Variants of an antibody Fv against a DUF3024 protein

The target is a DUF3024 domain-containing protein from Guyparkeria.

Target sequence: MAWNELDRRRAERQVADFVESRRPPVALREQLDIGYRLDGREIELFEFRRSMRGHRIEEDFARLVYVMSRSVWKLYWKPSGARWRRYSPMPEAARLEALLQEIDEDPNACFFG

Starting Fv, with each chain numbered sequentially: VH: QVQLQESGPGLVKPSETLSLTCTVSGFSVSDSNWHWVRQAPGKGLEWLGVIFKLGVILINTPFTSRLTISVDTSKNQFSLKLSSVTAADTAVYYCARLDVGEGYHWGQGTLVTVSS VL: EIVLTQSPDFQSVTPKEKVTITCRASQSVSKRLHWYQQKPDQSPKLLIKHASTLESGIPSRFSGSGSGTDFTLTINSLEAEDAATYYCQQDYLWSYTFGQGTKLEIK

Predicted structure:
């Protein structure tokens, strides 16, 4: 099944709205923030922090991948110091919103602690 | 095993600055977020502020003009200063790690009395 | 500011009874609601994290439920050692607050 430009725009709007809802107050955003990257059918969520020496540091915490052959989104998380692992409690869903809701609720303390 | 221990003067005069230090053992102070919480005698828990990993600070709104938090990585400590204290600042002060998904730890608490 | 309001403020209870304590948030905190127990002259002890997850080492008679604005801590078959003050706490949206506390005493 083809991934068209409307599908990409819909996915990006959904993730951008989610990220906006979780961002810190504007006054803190130069030091601490949350963002996303979209590349093809892959979305990565990251946390930005400014180190005590002033360096910008980004740490990825979630990865969502659309699998065209199965028409599902897959969810991965990054254990401390580890590579991406399948998020076993809810590894996939048909709708991106369902996975974003799972990240927001974070019942297994994998994304926000 | 991670442990937190508050230290500082137990008696502070009105209008002076209350200073407390939390010594972290068994864990690097650079690797977590660190909180200060207080409890006036017979009252509930009151969150004061946090220093996030990498040094970003968030202070509870009523305290923004009087309270600072800092970290000293060489001593594995973080600290609280509360200026212009009154009797209303008499409380048990706790340092804490409140990352409940990764782990939590509270210090034993230290009573600070504000009195002439 | 997110305000947490607990109910009741105080309750006198009989051993082996079921006790329910509620916490209402002034706006949604999703499931970022945690419960602590505090005994006299002790530091708070985490019981329940993320609304319903029992912390390691906590007896199974403690349970939590809820999401959004309405949360419940339940003690099934109260024991004498459960006499304490209980606090809810949230950490949603870069905010940290505690409820005012609920004191449980044994009759």
């Amino acid at each position: 099944m083809a991934w068209n430009e409307l599908d990409r725009r819909r996915a990006e709007r959904q993730v951008a709205d989610f990220v906006e809802s979780r961002r810190p107050p504007v006054a803190l955003r130069e030091q601490l923030d949350i963002g996303y990257r979209l590349d093809g059918r892959e979305i990565e969520l990251f946390e930005f922090r400014r180190s005590m020496r002033g360096h910008r540091i980004e740490e990825d915490f979630a990865r969502l991948v659309y699998v065209m052959s199965r028409s599902v989104w897959k969810l991965y998380w990054k254990p401390s110091g580890a590579r991406w692992r399948r998020y076993s409690p809810m590894p996939e869903a048909a709708r991106l919103e369902a996975l974003l809701q799972e990240i927001d609720e974070d019942p297994n303390a994998c994304f926000f602690g | 095993q991670v442990q937190l221990q508050e230290s500082g003067p137990g008696l502070v005069k009105p209008s002076e600055t209350l200073s407390l230090t939390c010594t972290v053992s068994g864990f690097s102070v650079s690797d977590s977020n660190w909180h200060w919480v207080r409890q006036a005698p017979g009252k509930g828990l009151e969150w004061l502020g946090v220093i996030f990993k990498l040094g970003v600070i968030l202070i509870n709104t009523p305290f923004t003009s009087r309270l600072t938090i800092s970290v000293d990585t060489s001593k594995n400590q973080f600290s609280l200063k509360l200026s212009s204290v009154t009797a209303a600042d008499t409380a048990v002060y706790y340092c804490a790690r409140l990352d409940v998904g990764e782990g939590y730890h509270w210090g034993q608490g230290t009573l600070v009395t504000v009195s002439s | 500011e997110i305000v947490l309001t607990q109910s009741p403020d105080f309750q006198s209870v009989t051993p082996k009874e079921k006790v329910t304590i509620t916490c209402r948030a002034s706006q949604s905190v999703s499931k970022r609601l945690h419960w602590y127990q505090q005994k006299p002259d002790q530091s708070p002890k985490l019981l329940i994290k993320h609304a319903s997850t029992l912390e390691s080492g906590i007896p199974s008679r403690f349970s939590g439920s809820g999401s959004g604005t309405d949360f419940t801590l339940t003690i099934n078959s109260l024991e004498a050692e459960d006499a304490a003050t209980y606090y809810c706490q949230q950490d949603y949206l870069w905010s940290y607050t505690f409820g005012q506390g609920t004191k449980l005493e044994i009759k």

Every structure and binding outcome described here comes from computational prediction, not from measurement.

1. Q: How does heavy-chain Phe52Tyr, in CDR-H2, compare with the starting design? A: Predicted binding is essentially unchanged. Phenylalanine rests against target Leu32, whereas tyrosine only grazes target Leu32 and Arg49. The added hydroxyl finds no hydrogen-bond partner on the target and seems to offer nothing here. The starting design remains the best design so far.

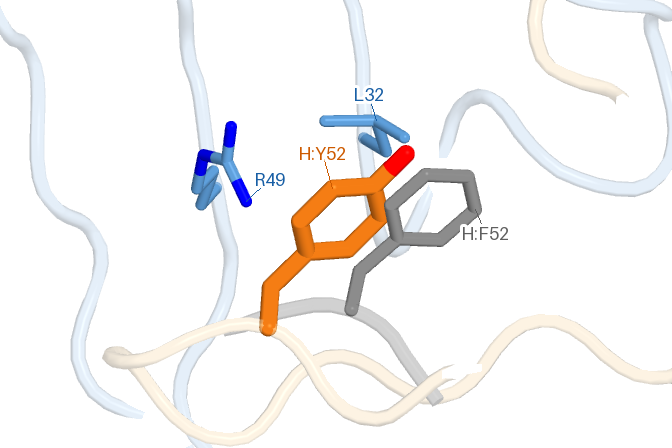
Heavy-chain Phe52Tyr beside target Leu32 and Arg49, with the old side chain in gray, the new one in orange and target residues in blue. The close-ups each come from a single predicted structure, whose polar contacts are dashed; the description keeps to bonds found in a majority of the models.

2. Q: What does light-chain Tyr92Lys, in CDR-L3, do? A: It is predicted to diminish binding sharply and is dropped. Tyrosine lies against target Arg22 and Asp104 and hydrogen-bonds to the aspartate. Lysine could in principle pair with that acid, but the candidate yields no reliable model of the complex, so its contacts are unknown. Losing the ring and bringing positive charge toward target Arg22 are plausible costs.

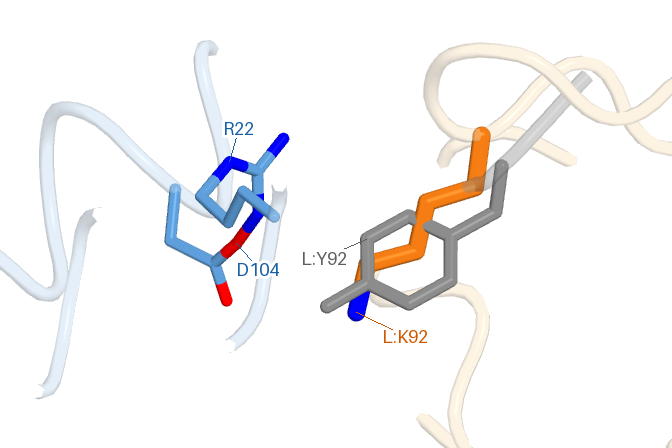
Light-chain Tyr92Lys with target Arg22 and Asp104.

3. Q: How does light-chain Trp94Tyr, also in CDR-L3, fare? A: This candidate is predicted to bind more tightly and becomes the best design so far. Tryptophan contacts target Arg23, Pro24, Pro25, Leu32 and Ile34 and hydrogen-bonds to the backbone of target Arg22. Tyrosine keeps only Pro24, Leu32 and Ile34 of these, but adds a hydrogen bond to target Glu47. The site apparently suits a ring that covers the hydrophobic patch while presenting a hydroxyl to the acid.

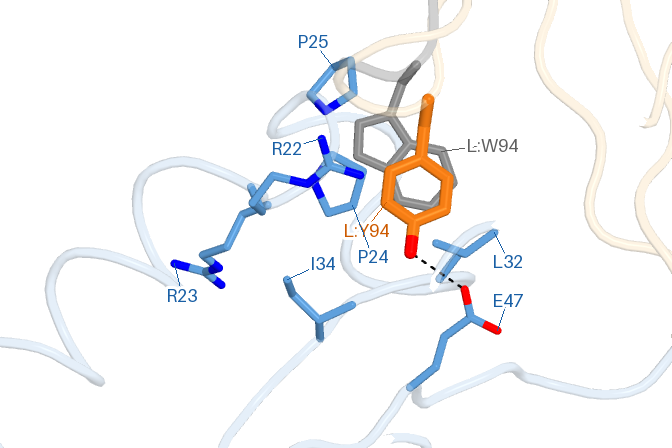
Light-chain Trp94Tyr among target Arg22, Arg23, Pro24, Pro25, Leu32, Ile34 and Glu47.

4. Q: With light-chain Tyr94 in place, what follows from light-chain Lys31His in CDR-L1? A: The candidate ranks lower, so lysine stays. Lysine sits against target Glu105, while histidine contacts target Pro107 instead. Elsewhere, hydrogen bonds from light-chain Ser30 to target Asp104 and from the heavy-chain Lys53 backbone to target Arg49 disappear, as does the salt bridge between light-chain Arg32 and target Asp106. A mostly neutral histidine may complement this acidic stretch less well than lysine does.

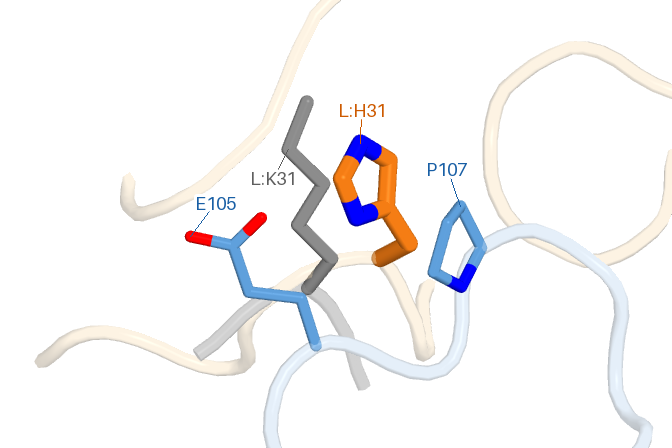
Light-chain Lys31His with target Glu105 and Pro107.

5. Q: What is the effect of light-chain Tyr92Leu in CDR-L3? A: The calculation strongly disfavors it, and tyrosine is retained. As with lysine, the binder cannot be placed on the target with confidence. Leucine is hydrophobic, but has neither a flat ring to lay against target Arg22 nor a hydroxyl for target Asp104. Since an uncharged replacement also fares badly, the loss of tyrosine itself is the likelier explanation for both results.

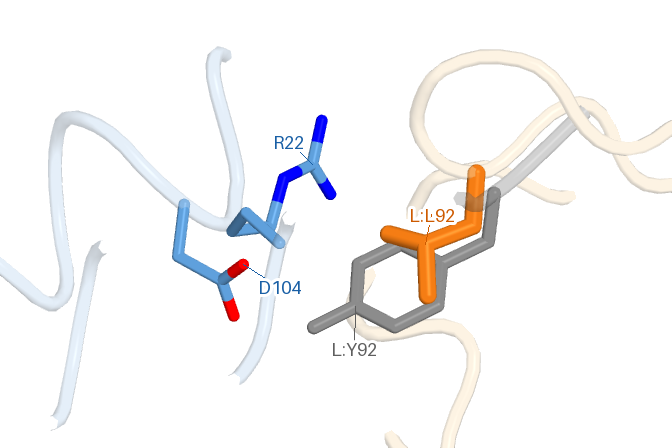
Light-chain Tyr92Leu, overlaid on the earlier design's pose, with target Arg22 and Asp104.

6. Q: How does heavy-chain Val56Thr, in CDR-H2, compare? A: Predicted binding is improved, and the mutation is carried forward. Valine touches target Leu28, Gln31 and Leu32. Threonine keeps Gln31, meets target Arg49 and hydrogen-bonds to the backbone of target Arg50. Light-chain Tyr94 also gains contact with target Phe112, while heavy-chain Leu54 leaves target Arg49 and light-chain His50 loses a hydrogen bond to the target Gly113 backbone. The benefit probably comes from adding a hydroxyl while preserving valine's small, branched shape.

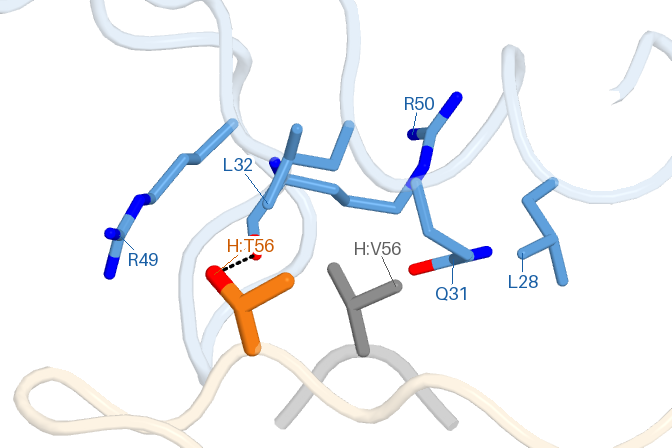
Heavy-chain Val56Thr with target Leu28, Gln31, Leu32, Arg49 and Arg50.

7. Q: What happens with heavy-chain Thr56Asp at the same position? A: The candidate is predicted to bind much more weakly, so threonine stays. Aspartate forms a salt bridge with target Arg49, but gives up the contact with target Gln31 and the hydrogen bond to the target Arg50 backbone. A carboxylate cannot donate a hydrogen bond and is costly to remove from water, which may outweigh the new charge pair.

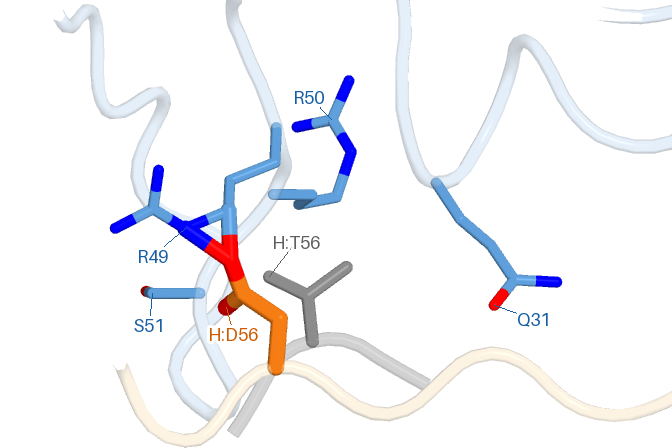
Heavy-chain Thr56Asp with target Gln31, Arg49, Arg50 and Ser51.

8. Q: Where does light-chain Arg32Lys, in CDR-L1, rank? A: It ranks about level with the best design so far and is not adopted. Arginine forms a salt bridge with target Asp106 and a hydrogen bond to the target Gly113 backbone, but sits near the positive target Arg22. Lysine trades all of this for a hydrogen bond to the target Glu105 backbone. That bond and the relief from repulsion may offset the lost attractions.

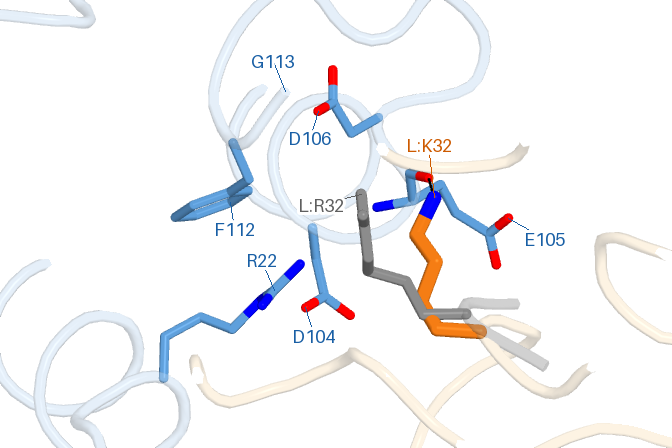
Light-chain Arg32Lys with nearby target residues including Arg22, Glu105, Asp106 and Gly113.

9. Q: What comes of heavy-chain Phe52Met + light-chain Leu93Thr, in CDR-H2 and CDR-L3? A: The pair is predicted to boost binding, and both mutations are kept. Methionine retains phenylalanine's contact with target Leu32 but not with target Arg49. Threonine lies against target Arg22, as leucine does, and light-chain Tyr94 loses contact with target Phe112. Flexible methionine may fit better, or polar threonine may suit its charged neighbor, but the contacts show no clear gain, and neither mutation can be credited alone.

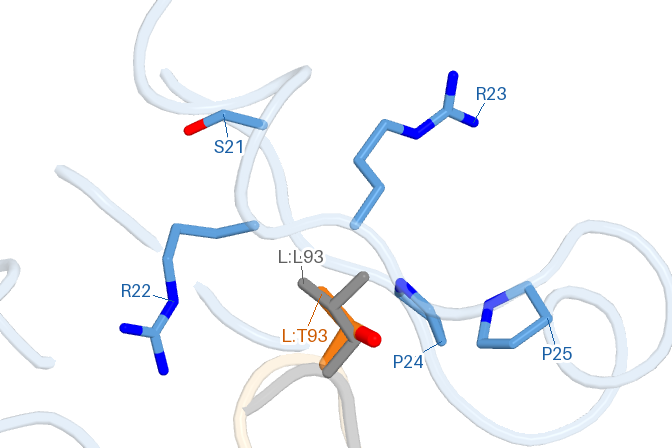
Light-chain Leu93Thr beside target Ser21, Arg22, Arg23, Pro24 and Pro25.

10. Q: How does heavy-chain Leu54Tyr + Ile57Pro, within CDR-H2, fare? A: Predicted binding is reduced, and neither mutation is kept. Heavy-chain Leu54 rests on target Ile57 and shares a backbone-to-backbone hydrogen bond with target Met52, whereas tyrosine contacts target Arg49. Heavy-chain position 57 only brushes target Gln31 in either form. The heavy-chain Lys53 backbone loses its bond to target Arg49, and heavy-chain Leu58 parts from target Leu28. The larger ring, the rigid proline or both may disturb the loop.

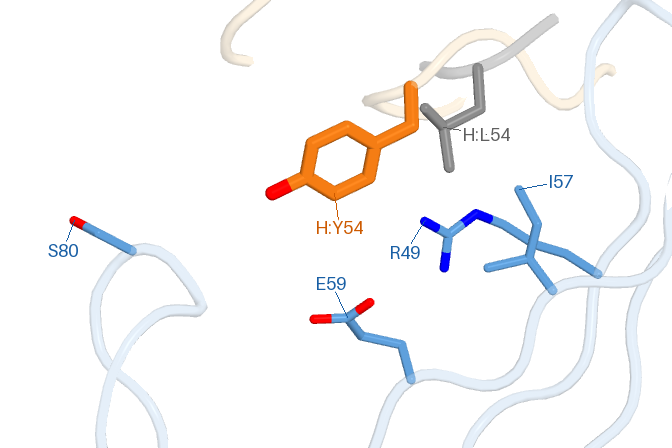
Heavy-chain Leu54Tyr with target Arg49, Ile57, Glu59 and Ser80.

11. Q: What does light-chain Ser30Glu, in CDR-L1, do? A: The candidate ranks far lower and is set aside. Serine makes only slight contact with target Asp104 and Glu105, while glutamate puts a negative charge near Asp104. The binder shifts, and heavy-chain Lys53 and Leu54 lose their hold on target Arg49, Met52 and Ile57. New contacts with target Gln31, Gly113 and the Asp104 backbone apparently fail to compensate. Charge repulsion is the likely trigger.

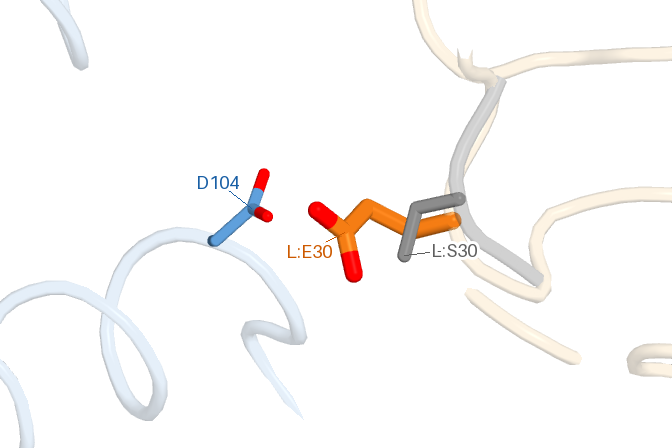
Light-chain Ser30Glu near target Asp104, with the old binder superimposed on the new pose.

12. Q: How does heavy-chain Ile59Val, in CDR-H2, compare? A: The calculation has no clear preference, so isoleucine stays. Both residues merely skim target Leu28. Removing one carbon from a side chain so lightly engaged probably changes little of the buried surface.

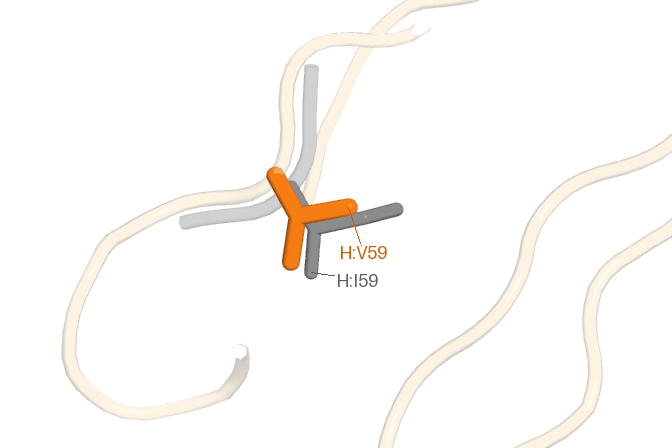
Heavy-chain Ile59Val, with no target residue near enough to be drawn.

13. Q: What does heavy-chain Thr56Asp do now that heavy-chain Met52 and light-chain Thr93 are present? A: Predicted binding is again greatly reduced, and threonine remains. Aspartate bridges to target Arg49 and touches target Leu32, but loses threonine's contacts with target Gln31 and Arg50 and approaches the negative target Glu47. Heavy-chain Lys53 and Leu54 lose their contacts, while others form with target Ala27, Gln31 and Ala109. The result in both backgrounds suggests that this site tolerates an acid poorly.

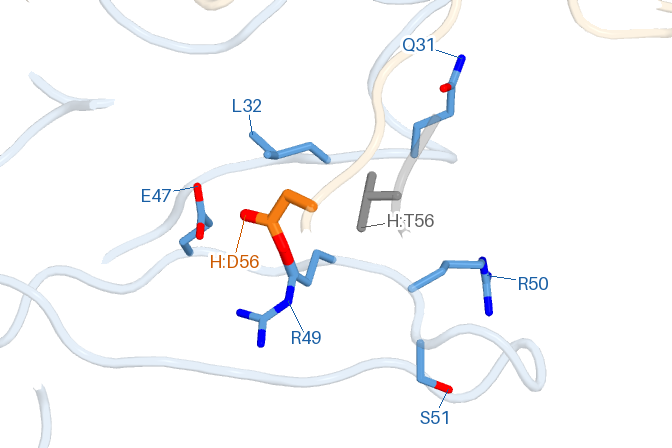
Heavy-chain Thr56Asp among target Gln31, Leu32, Glu47, Arg49, Arg50 and Ser51.

14. Q: What is the effect of heavy-chain Ile57Thr in CDR-H2? A: Predicted binding is about the same, and the mutation is not adopted. Either side chain has only glancing contact with target Gln31, so polarity here seems to matter little. The hydrogen bond between the heavy-chain Lys53 backbone and target Arg49 disappears, suggesting that its loss alone does not explain the poorer candidates above.

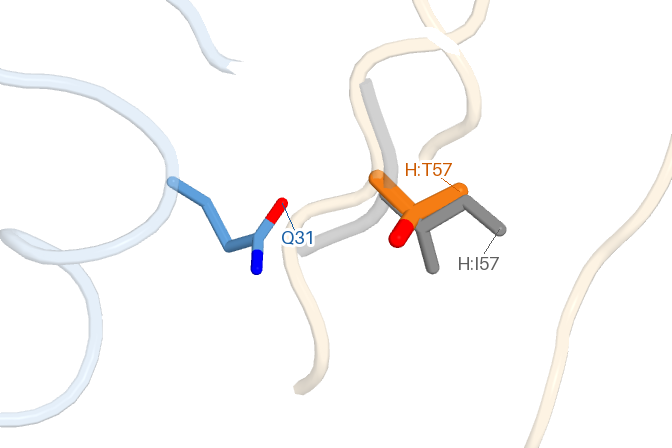
Heavy-chain Ile57Thr beside target Gln31.

15. Q: How does heavy-chain Met52Asp, in CDR-H2, fare? A: It is heavily disfavored by the calculation, so methionine is retained. Aspartate exchanges the hydrophobic contact with target Leu32 for a salt bridge with target Arg49. Heavy-chain Thr56, Ile59 and Thr61 gain contacts with target Arg49, Gln31 and Ala27, respectively, but those of heavy-chain Lys53 and Leu54 are lost. Phenylalanine, tyrosine and methionine are all tolerated here, so the site probably needs uncharged bulk.

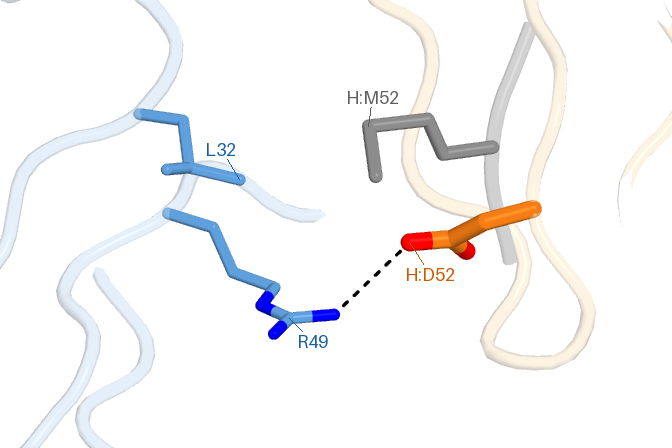
Heavy-chain Met52Asp with target Leu32 and Arg49.

The best design overall is candidate 9, which carries heavy-chain Phe52Met + Val56Thr and light-chain Leu93Thr + Trp94Tyr. It ranks far higher than the starting design, and its interface is predicted with confidence.

Final sequence: VH: QVQLQESGPGLVKPSETLSLTCTVSGFSVSDSNWHWVRQAPGKGLEWLGVIMKLGTILINTPFTSRLTISVDTSKNQFSLKLSSVTAADTAVYYCARLDVGEGYHWGQGTLVTVSS VL: EIVLTQSPDFQSVTPKEKVTITCRASQSVSKRLHWYQQKPDQSPKLLIKHASTLESGIPSRFSGSGSGTDFTLTINSLEAEDAATYYCQQDYTYSYTFGQGTKLEIK

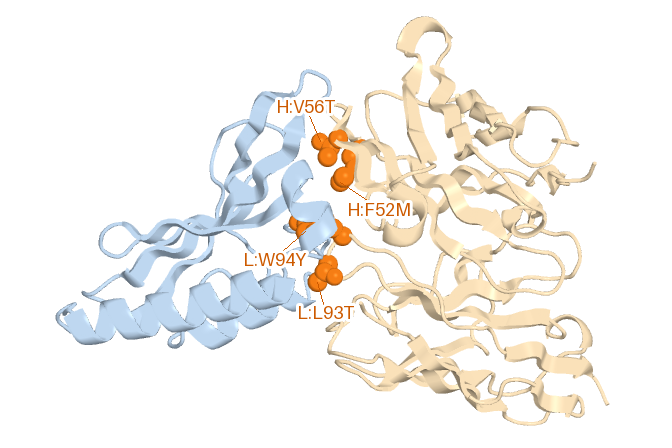
The whole final complex, with the target in pale blue, the binder in pale orange and side chains that differ from the start as orange spheres.

The predictions favor an interface carried by CDR-L3 and CDR-H2. In CDR-L3, they prefer tyrosines that both pack and hydrogen-bond: light-chain Tyr92 against target Arg22 and Asp104, and light-chain Tyr94 over target Pro24, Leu32 and Ile34, reaching Glu47. In CDR-H2, they favor a small, neutral hydrogen-bond donor at heavy-chain position 56 for the target Arg50 backbone, and a hydrophobic side chain at heavy-chain position 52 for target Leu32. Methionine there is supported only in combination with light-chain Thr93. Heavy-chain Leu54 adds packing against target Ile57, as heavy-chain Leu58 does against target Leu28, Gln31 and Leu32, though neither leucine is tested alone. Light-chain position 32 and heavy-chain positions 57 and 59 accept modest changes.

The predictions argue against replacing light-chain Tyr92, against histidine in place of light-chain Lys31, and against an acid at light-chain position 30, which faces the target's acidic Asp104 and Glu105. They also disfavor aspartate at heavy-chain positions 52 and 56, where a salt bridge to target Arg49 forms each time yet predicted binding falls sharply.